# Designing a minibinder against a YdhG-like protein

The target, a YdhG-like domain-containing protein from Actinomycetes: MAAKTQPTDVDPAAYCAGLPTARRREEGARLLALFGEATGAEAVIWGPSIVGYGEDPSPTPGGDTWPRVGFSPRKASISLYGLQGVPGAEEVLARLGKHRLGAGCVYVNGLADVDEEVLAALVALAWRHGEG

The starting design, a minibinder of 73 residues: SSLSEEEKERLIRKMKFIFQVFFDDLMDKLEEAGDDLTKEELIQILLETLKNYEPEMMAFAQEFLKLMQQQQQ

Here is the predicted structure of the unmutated complex.
Amino acid sequence: MAAKTQPTDVDPAAYCAGLPTARRREEGARLLALFGEATGAEAVIWGPSIVGYGEDPSPTPGGDTWPRVGFSPRKASISLYGLQGVPGAEEVLARLGKHRLGAGCVYVNGLADVDEEVLAALVALAWRHGEG
Amino acid sequence: SSLSEEEKERLIRKMKFIFQVFFDDLMDKLEEAGDDLTKEELIQILLETLKNYEPEMMAFAQEFLKLMQQQQQ
Repeated sequence: MAAKTQPTDVDPAAYCAGLPTARRREEGARLLALFGEATGAEAVIWGPSIVGYGEDPSPTPGGDTWPRVGFSPRKASISLYGLQGVPGAEEVLARLGKHRLGAGCVYVNGLADVDEEVLAALVALAWRHGEG
Repeated sequence: SSLSEEEKERLIRKMKFIFQVFFDDLMDKLEEAGDDLTKEELIQILLETLKNYEPEMMAFAQEFLKLMQQQQQ
């Protein structure tokens, strides 16, 4: 069996309510609302750990897909995916609050460090610039 | 086949997303294992993590190699 990151039937609210710490459970619930409102899309759990929104082509030969934007609350930080590399994102990130940039995500230590209105704007910006 | 600049940018962004998820999973597993990993433990963690992402990574590498070969013509 080739293991893949694929959409699952896991309830996203239940996934976030099951995170290991009270802090991450609260942050997960807030991020579900924030991403849902900013995208207008339903959350889907992809693989073991991604709360994803949307469905874009991926480079796999089977015609597999991958989420457009998403997040993953992890022990050390929260990973925010798909929010870089689109026009205007750098200026919004400058107003986000404390964060670090990975090659493929924005890391925040917790939501207390970020301006959630700015985060919502960043998610909406990335969502609107997604392509078919 | 040849890719437009827009298609190349989209492919690269998606591969960065995929690789970042792999890297995040790997770092979580390494943190759980602690600072005193043996060589065998490290190898097992790498193999288990790669198993979840190998098809996506291999497909990207194949498409990228085709692009590189066509551009060298």

All structures and binding effects described here were computed, and none was measured.

The site consisted mostly of target loops and strands. The binder's first helix lay across target W66, P67, I50, Y81 and Y107, reaching R74 and the loop at A103 to C105. Its second helix met the target's N-terminal segment and the loop around P59. Each trial changed the running best, initially the starting design, and was compared with it.

## Trial 1: K14N and F17M

Together, K14N and F17M were predicted to weaken binding. Binder K14 had formed a salt bridge with target D56, leaned on W66 and hydrogen-bonded to the P67 backbone. The shorter, neutral asparagine offered only a hydrogen bond to the target's P57 backbone. Methionine kept binder F17's contacts with target W66, P67 and Y81 but lost G82. Either change could have been responsible.

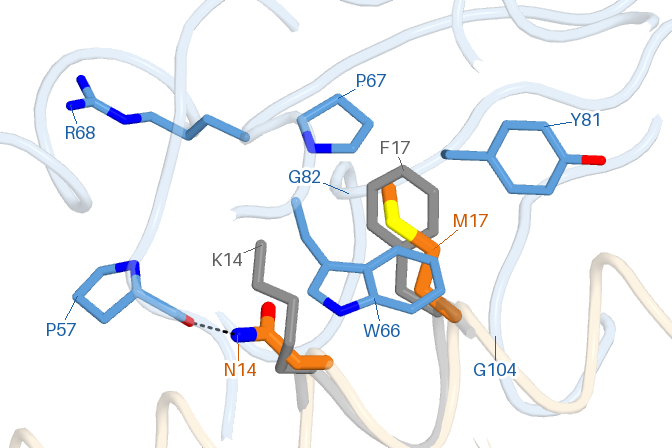
Binder changes K14N and F17M near target P57, W66, P67 and Y81, with old side chains gray, new ones orange and target residues blue. These views use one predicted model apiece and draw its polar contacts as dashes; some don't hold up in repeat predictions, and the text doesn't count them.

## Trial 2: R10L and K14N

Pairing R10L with K14N was also predicted to weaken binding. Binder R10 had only grazed target G132, and leucine found no lasting partner. N14 again gave up the lysine's interactions, this time just brushing target D56 and P57. Its presence in both weakened designs cast suspicion on asparagine, although it was never tested alone.

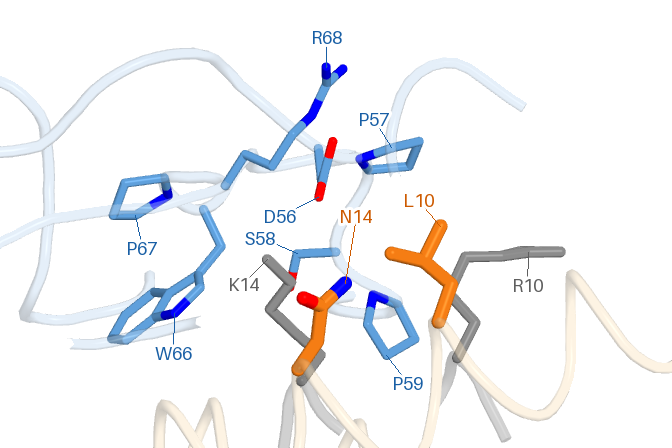
Binder changes R10L and K14N near target D56, P57 and W66.

## Trial 3: D24N and E56K

Predicted binding weakened greatly with D24N and E56K, and the binder could not be placed reliably. Binder D24 had hydrogen-bonded to target S79, Y81 and Y107 beside the positive R74, a setting that suits a carboxylate. Binder E56 had lain against target K4 and W66, so lysine there may have met repulsion from K4. The two effects could not be separated.

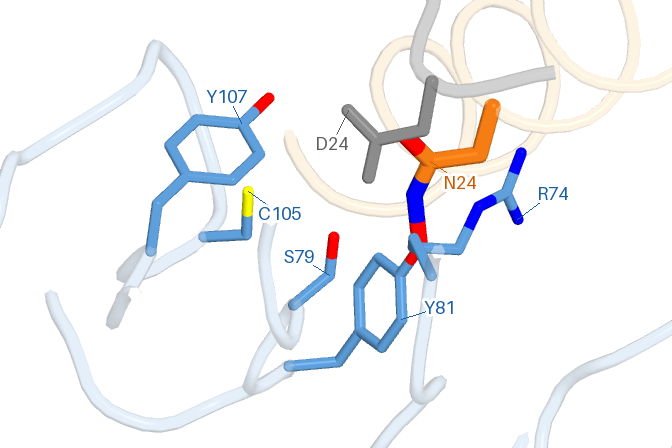
Binder change D24N among target R74, S79, Y81 and Y107.

## Trial 4: V21G

V21G alone was predicted to weaken binding sharply, leaving the complex without a dependable model. Binder V21 had nestled against target I50, W66 and Y81. Glycine has no side chain to cover that hydrophobic patch and also tends to destabilize helices, so both packing and shape may have suffered.

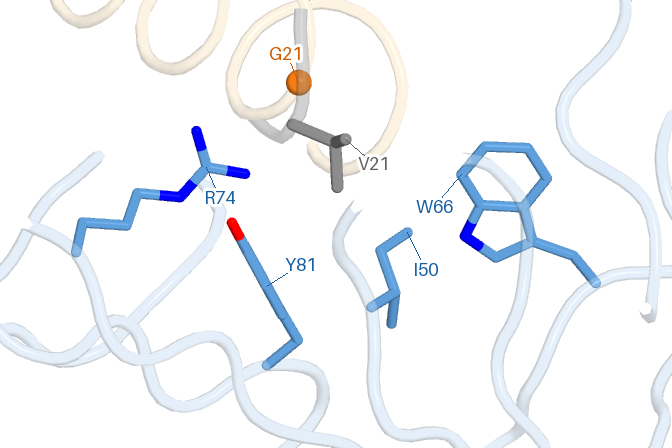
Binder change V21G, laid onto the earlier design's pose, near target I50, W66 and Y81.

## Trial 5: I18F and Q20Y

The combination of I18F and Q20Y brought a large predicted weakening and an uncertain binding position. Binder I18 had rested on target W66. Binder Q20 had fitted against target Y81, G104 and C105, hydrogen-bonding to Y107 and the backbone of A103 and G104. Either new ring might have crowded its surroundings.

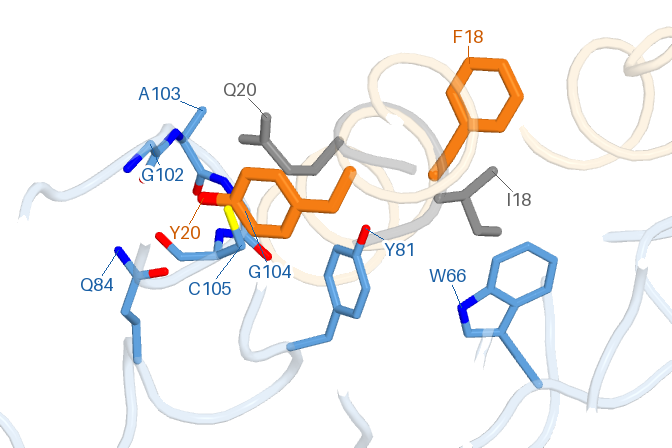
Binder changes I18F and Q20Y, laid onto the earlier design's pose, near target W66, Y81, A103 and G104.

## Trial 6: Q20Y

By itself, Q20Y was predicted to weaken binding greatly, again with no trustworthy placement. It was therefore sufficient for a loss like the previous one. Glutamine's slim amide can both donate and accept hydrogen bonds, and a rigid tyrosine probably could not reproduce its fit between the target's A103 loop and Y107.

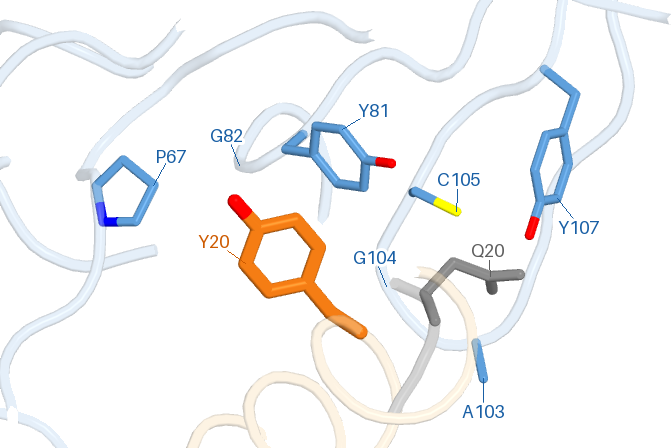
Binder change Q20Y near target Y81, A103, G104 and Y107.

## Trial 7: F17E

With F17E, predicted binding became far weaker, and no convincing arrangement of the complex emerged. Binder F17 had covered target W66, P67, Y81 and G82. Glutamate likely cost twice, removing a broad nonpolar face and placing a charge where it would be poorly hydrated.

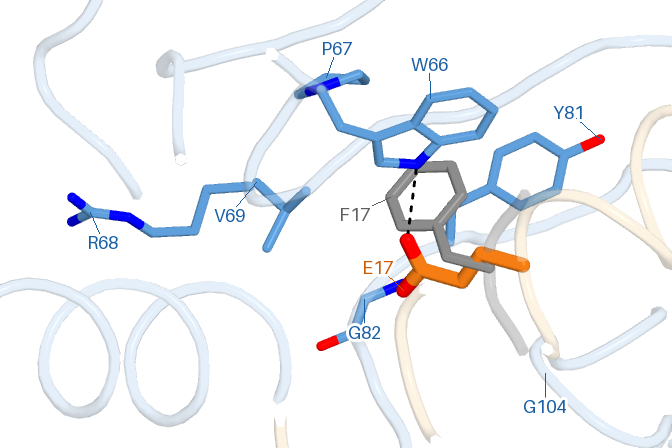
Binder change F17E near target W66, P67, Y81 and G82.

## Trial 8: E56M

E56M left predicted binding about the same. Methionine touched target T5 and W66, but lacked binder E56's contact with K4 and hydrogen bond to the T5 backbone. Elsewhere, binder K14 lost its interactions, while binder D25, N52 and Y53 gained some, perhaps in compensation. An acid was apparently not essential at binder position 56.

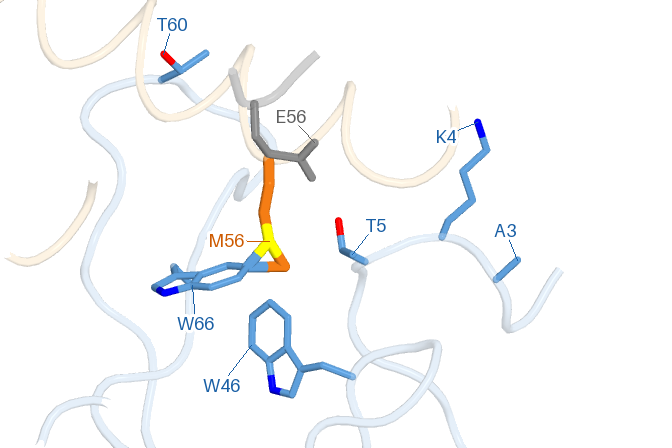
Binder change E56M near target K4, T5 and W66.

## Trial 9: I18M and N52Y

I18M with N52Y was predicted to strengthen binding, and this design became the running best. Methionine lay on target W66, as isoleucine had. Binder N52 had only skimmed target A3, K4 and T5, whereas tyrosine settled against K4 and P48. Binder E56 also gained a hydrogen bond to target T5. An aromatic ring against proline is a plausible source of the gain, but neither change was isolated. Both were carried forward.

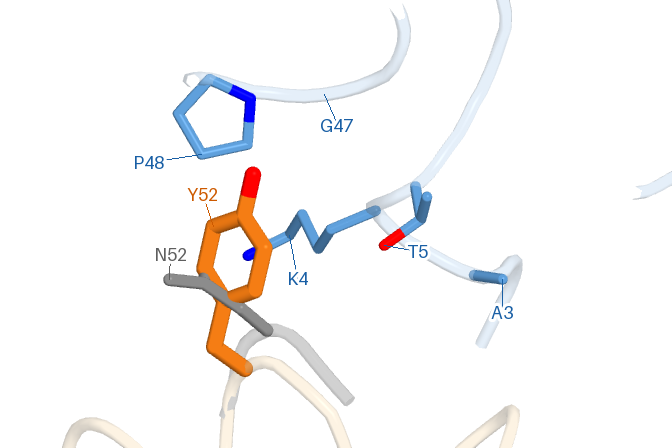
Binder change N52Y near target K4, T5 and P48.

## Trial 10: F17M and M18F

Combining F17M and M18F was predicted to weaken binding substantially. At binder position 17, methionine still reached target W66 and Y81 but missed P67. Phenylalanine at binder position 18 retained the contact with target W66. Moving the ring one position along evidently did not replace F17, perhaps because it no longer spanned the same patch.

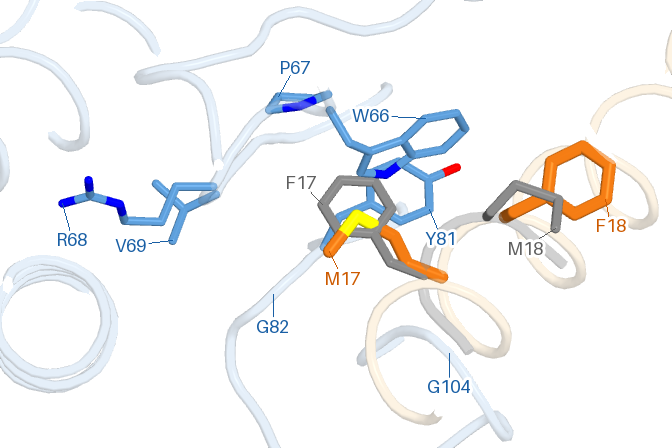
Binder changes F17M and M18F near target W66, P67 and Y81.

## Trial 11: K14Q

K14Q was predicted to strengthen binding greatly and was adopted into the running best. By this stage, binder K14 had only its salt bridge with target D56. Glutamine exchanged that for a hydrogen bond to the target's P57 backbone and close contact with S58 and W66. Binder F60 also gained contacts with target T60 and W66, and binder R10 with D56.

Exposed salt bridges often contribute little, because water competes for both charges. Asparagine had made a bond to the same backbone in trial 1, so glutamine's advantage may have been the extra length to bond and pack at once.

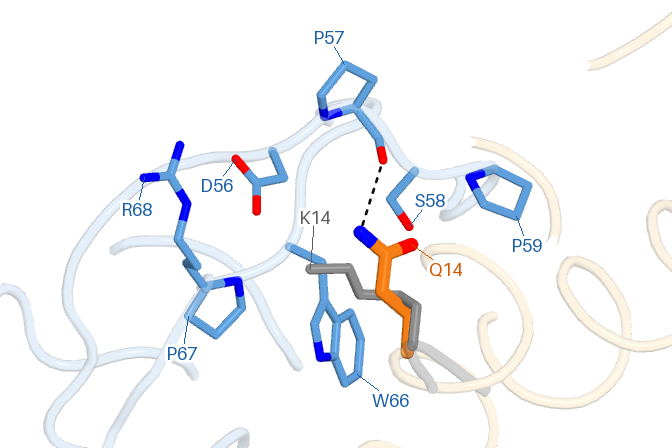
Binder change K14Q near target D56, P57, S58 and W66.

## Trial 12: T38S and A59R

A large weakening of binding was predicted for T38S with A59R. Binder position 38 lay in a loop, away from the target before and after. Binder A59 had touched target P59, while arginine reached T60, the M1 backbone and D64, forming a salt bridge with the last. Meanwhile, binder P55 lost target A2 and A3. The bulky arginine may have displaced the target's N-terminus, though an effect of T38S could not be excluded.

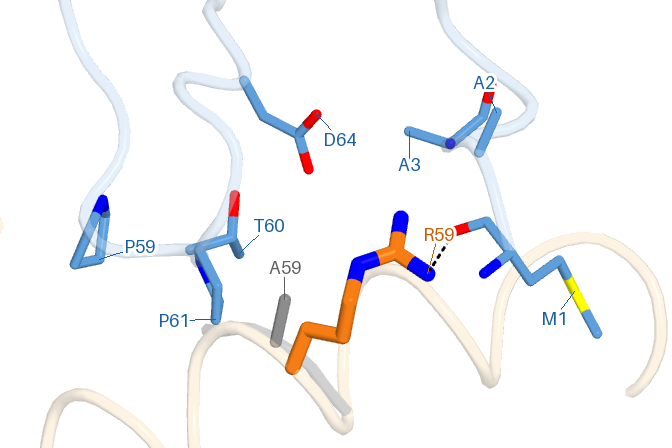
Binder change A59R near target M1, P59, T60 and D64.

## Trial 13: R10K

R10K made no appreciable difference to predicted binding. Binder R10 had rested against target D56, whereas lysine only brushed G130 and G132. Losing that contact at so little cost suggested a peripheral position.

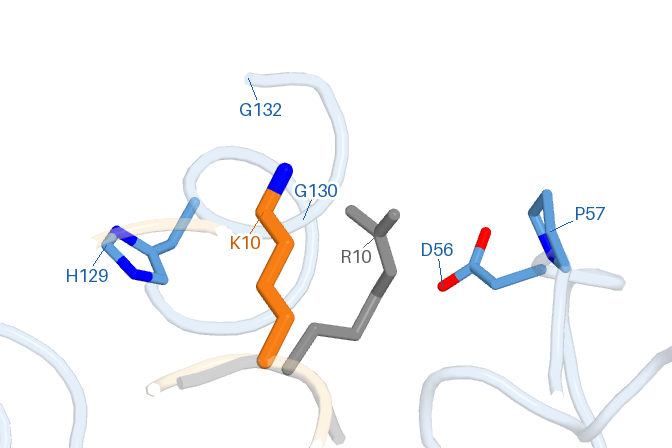
Binder change R10K near target D56, G130 and G132.

## Trial 14: L11R

L11R was predicted to weaken binding. Binder L11 had leaned on target P59, but arginine held no consistent contact, and binder F60 lost touch with target W66. The proline's nonpolar ring probably suited leucine better than a long, charged side chain that prefers water.

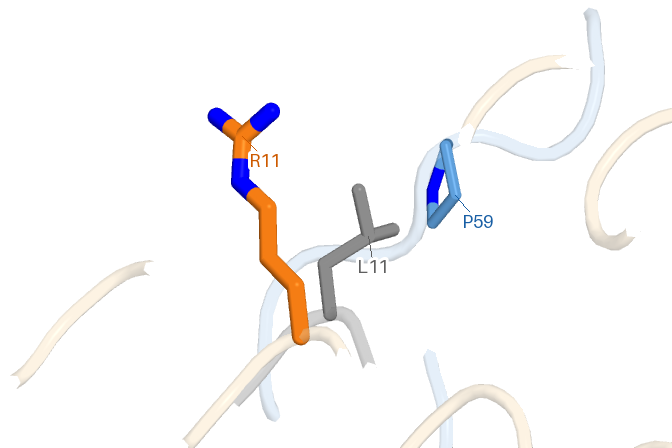
Binder change L11R beside target P59.

## Trial 15: R10L

Predicted binding held steady with R10L. Leucine sat against target D56 as arginine had, so the binder's positive charge there seemed dispensable. This also pointed toward K14N as the cause of the loss in trial 2, although the surrounding design had since changed.

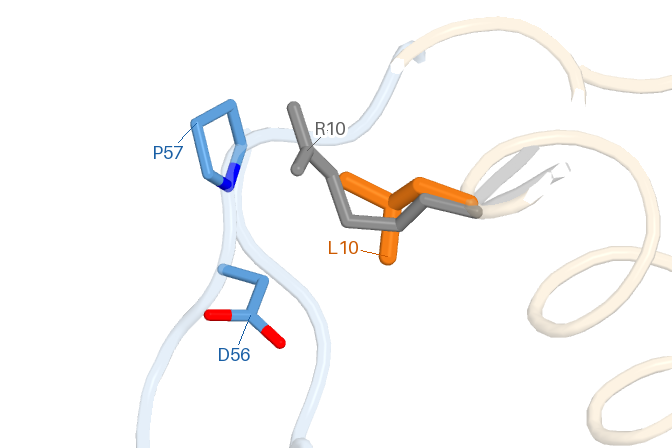
Binder change R10L near target D56 and P57.

## Trial 16: M18F and Y53H

M18F with Y53H left predicted binding essentially unchanged. Phenylalanine took over methionine's contact with target W66, and binder position 53 only grazed target T5 with either ring. Unless the changes offset each other, phenylalanine was tolerated at binder position 18, making F17M the likelier cause of the loss in trial 10.

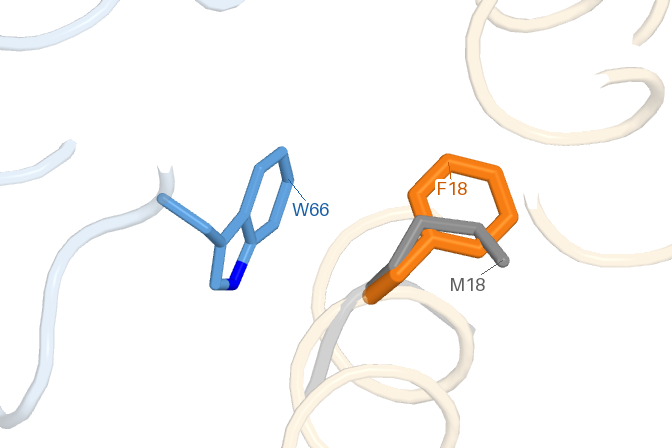
Binder change M18F beside target W66.

## Trial 17: Q14A

Q14A was predicted to weaken binding severely. Alanine lost binder Q14's hydrogen bond to the target's P57 backbone and its contact with S58, and scarcely reached W66. This supported the inference that glutamine contributed through its own interactions, beyond simply removing lysine's charge.

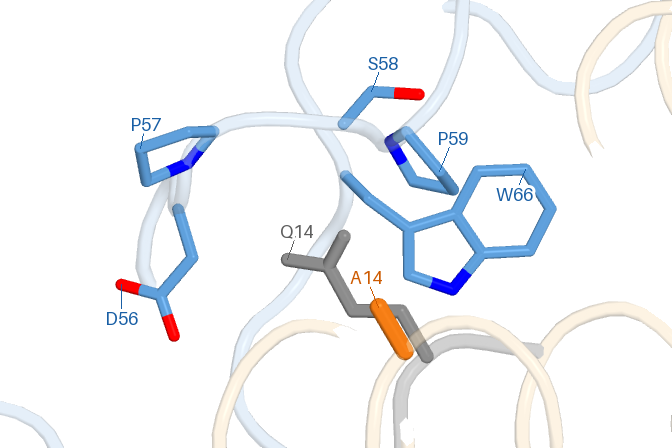
Binder change Q14A near target P57, S58 and W66.

## Trial 18: K16N and E54R

Together, K16N and E54R had little effect on predicted binding. Binder K16 had lightly touched target A103 and G104, and asparagine sat more firmly against A103. Binder position 54 stayed clear of the target with either charge. Both positions appeared permissive.

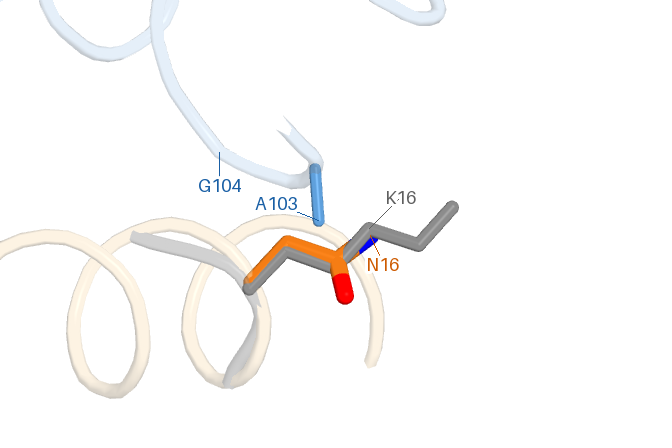
Binder change K16N near target A103 and G104.

## Trial 19: D25E

For D25E, the prediction was roughly unchanged binding. Binder D25 by now only grazed target R74, while the longer glutamate formed a salt bridge with it and a hydrogen bond to S49. However, binder D24 lost a backbone hydrogen bond with target R74. That exchange, or competition from water, may explain why the new bonds brought no gain.

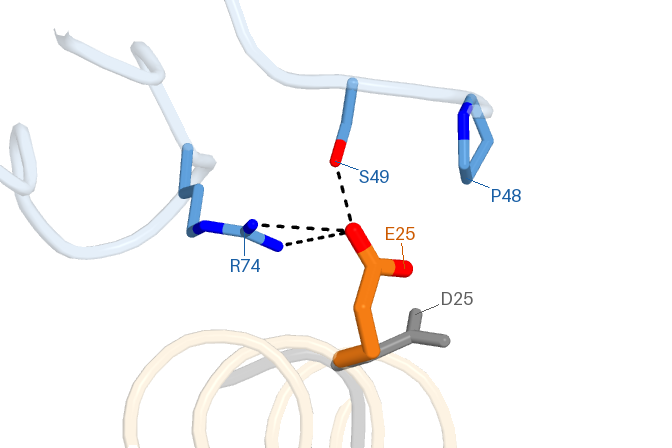
Binder change D25E near target S49 and R74.

## The final design

The best design overall came from trial 11 and carried K14Q, I18M and N52Y. It was predicted to bind far more strongly than the start, with a confidently modelled interface.

Its sequence: SSLSEEEKERLIRQMKFMFQVFFDDLMDKLEEAGDDLTKEELIQILLETLKYYEPEMMAFAQEFLKLMQQQQQ

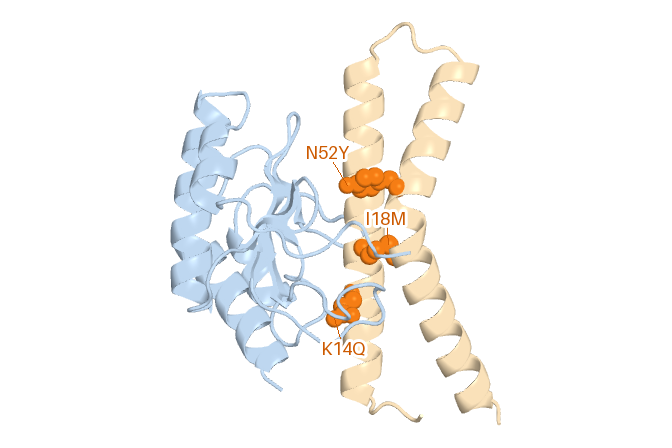
The final complex, with the target pale blue, the binder pale orange and side chains that differ from the start as orange spheres.

## What this target wants from a binder

The predictions favor a first helix with a hydrophobic center: binder F17 across target W66, P67 and Y81, and binder V21 against target I50 and Y81. Binder position 18 appears to accept several nonpolar side chains on target W66, while leucine suits binder position 11 beside target P59.

Around that center, they favor polar side chains of the right length. Binder Q14 reaches the target's P57 backbone while resting on S58 and W66, and binder Q20 bonds to target A103, G104 and Y107. Binder D24, among target R74, S79, Y81 and Y107, is worth preserving, although it was never changed alone. On the binder's second helix, the evidence from paired changes supports tyrosine at 52, against target K4 and P48, and a small residue at 59. Binder positions 10, 16, 25, 53 and 54 look more forgiving.

In the binder, the predictions argue against charge at 11 or 17, methionine in place of F17, glycine at 21, tyrosine at 20 and short side chains at 14. New salt bridges at the rim brought no predicted benefit, so close fit appears to be a better guide here than added charge pairs.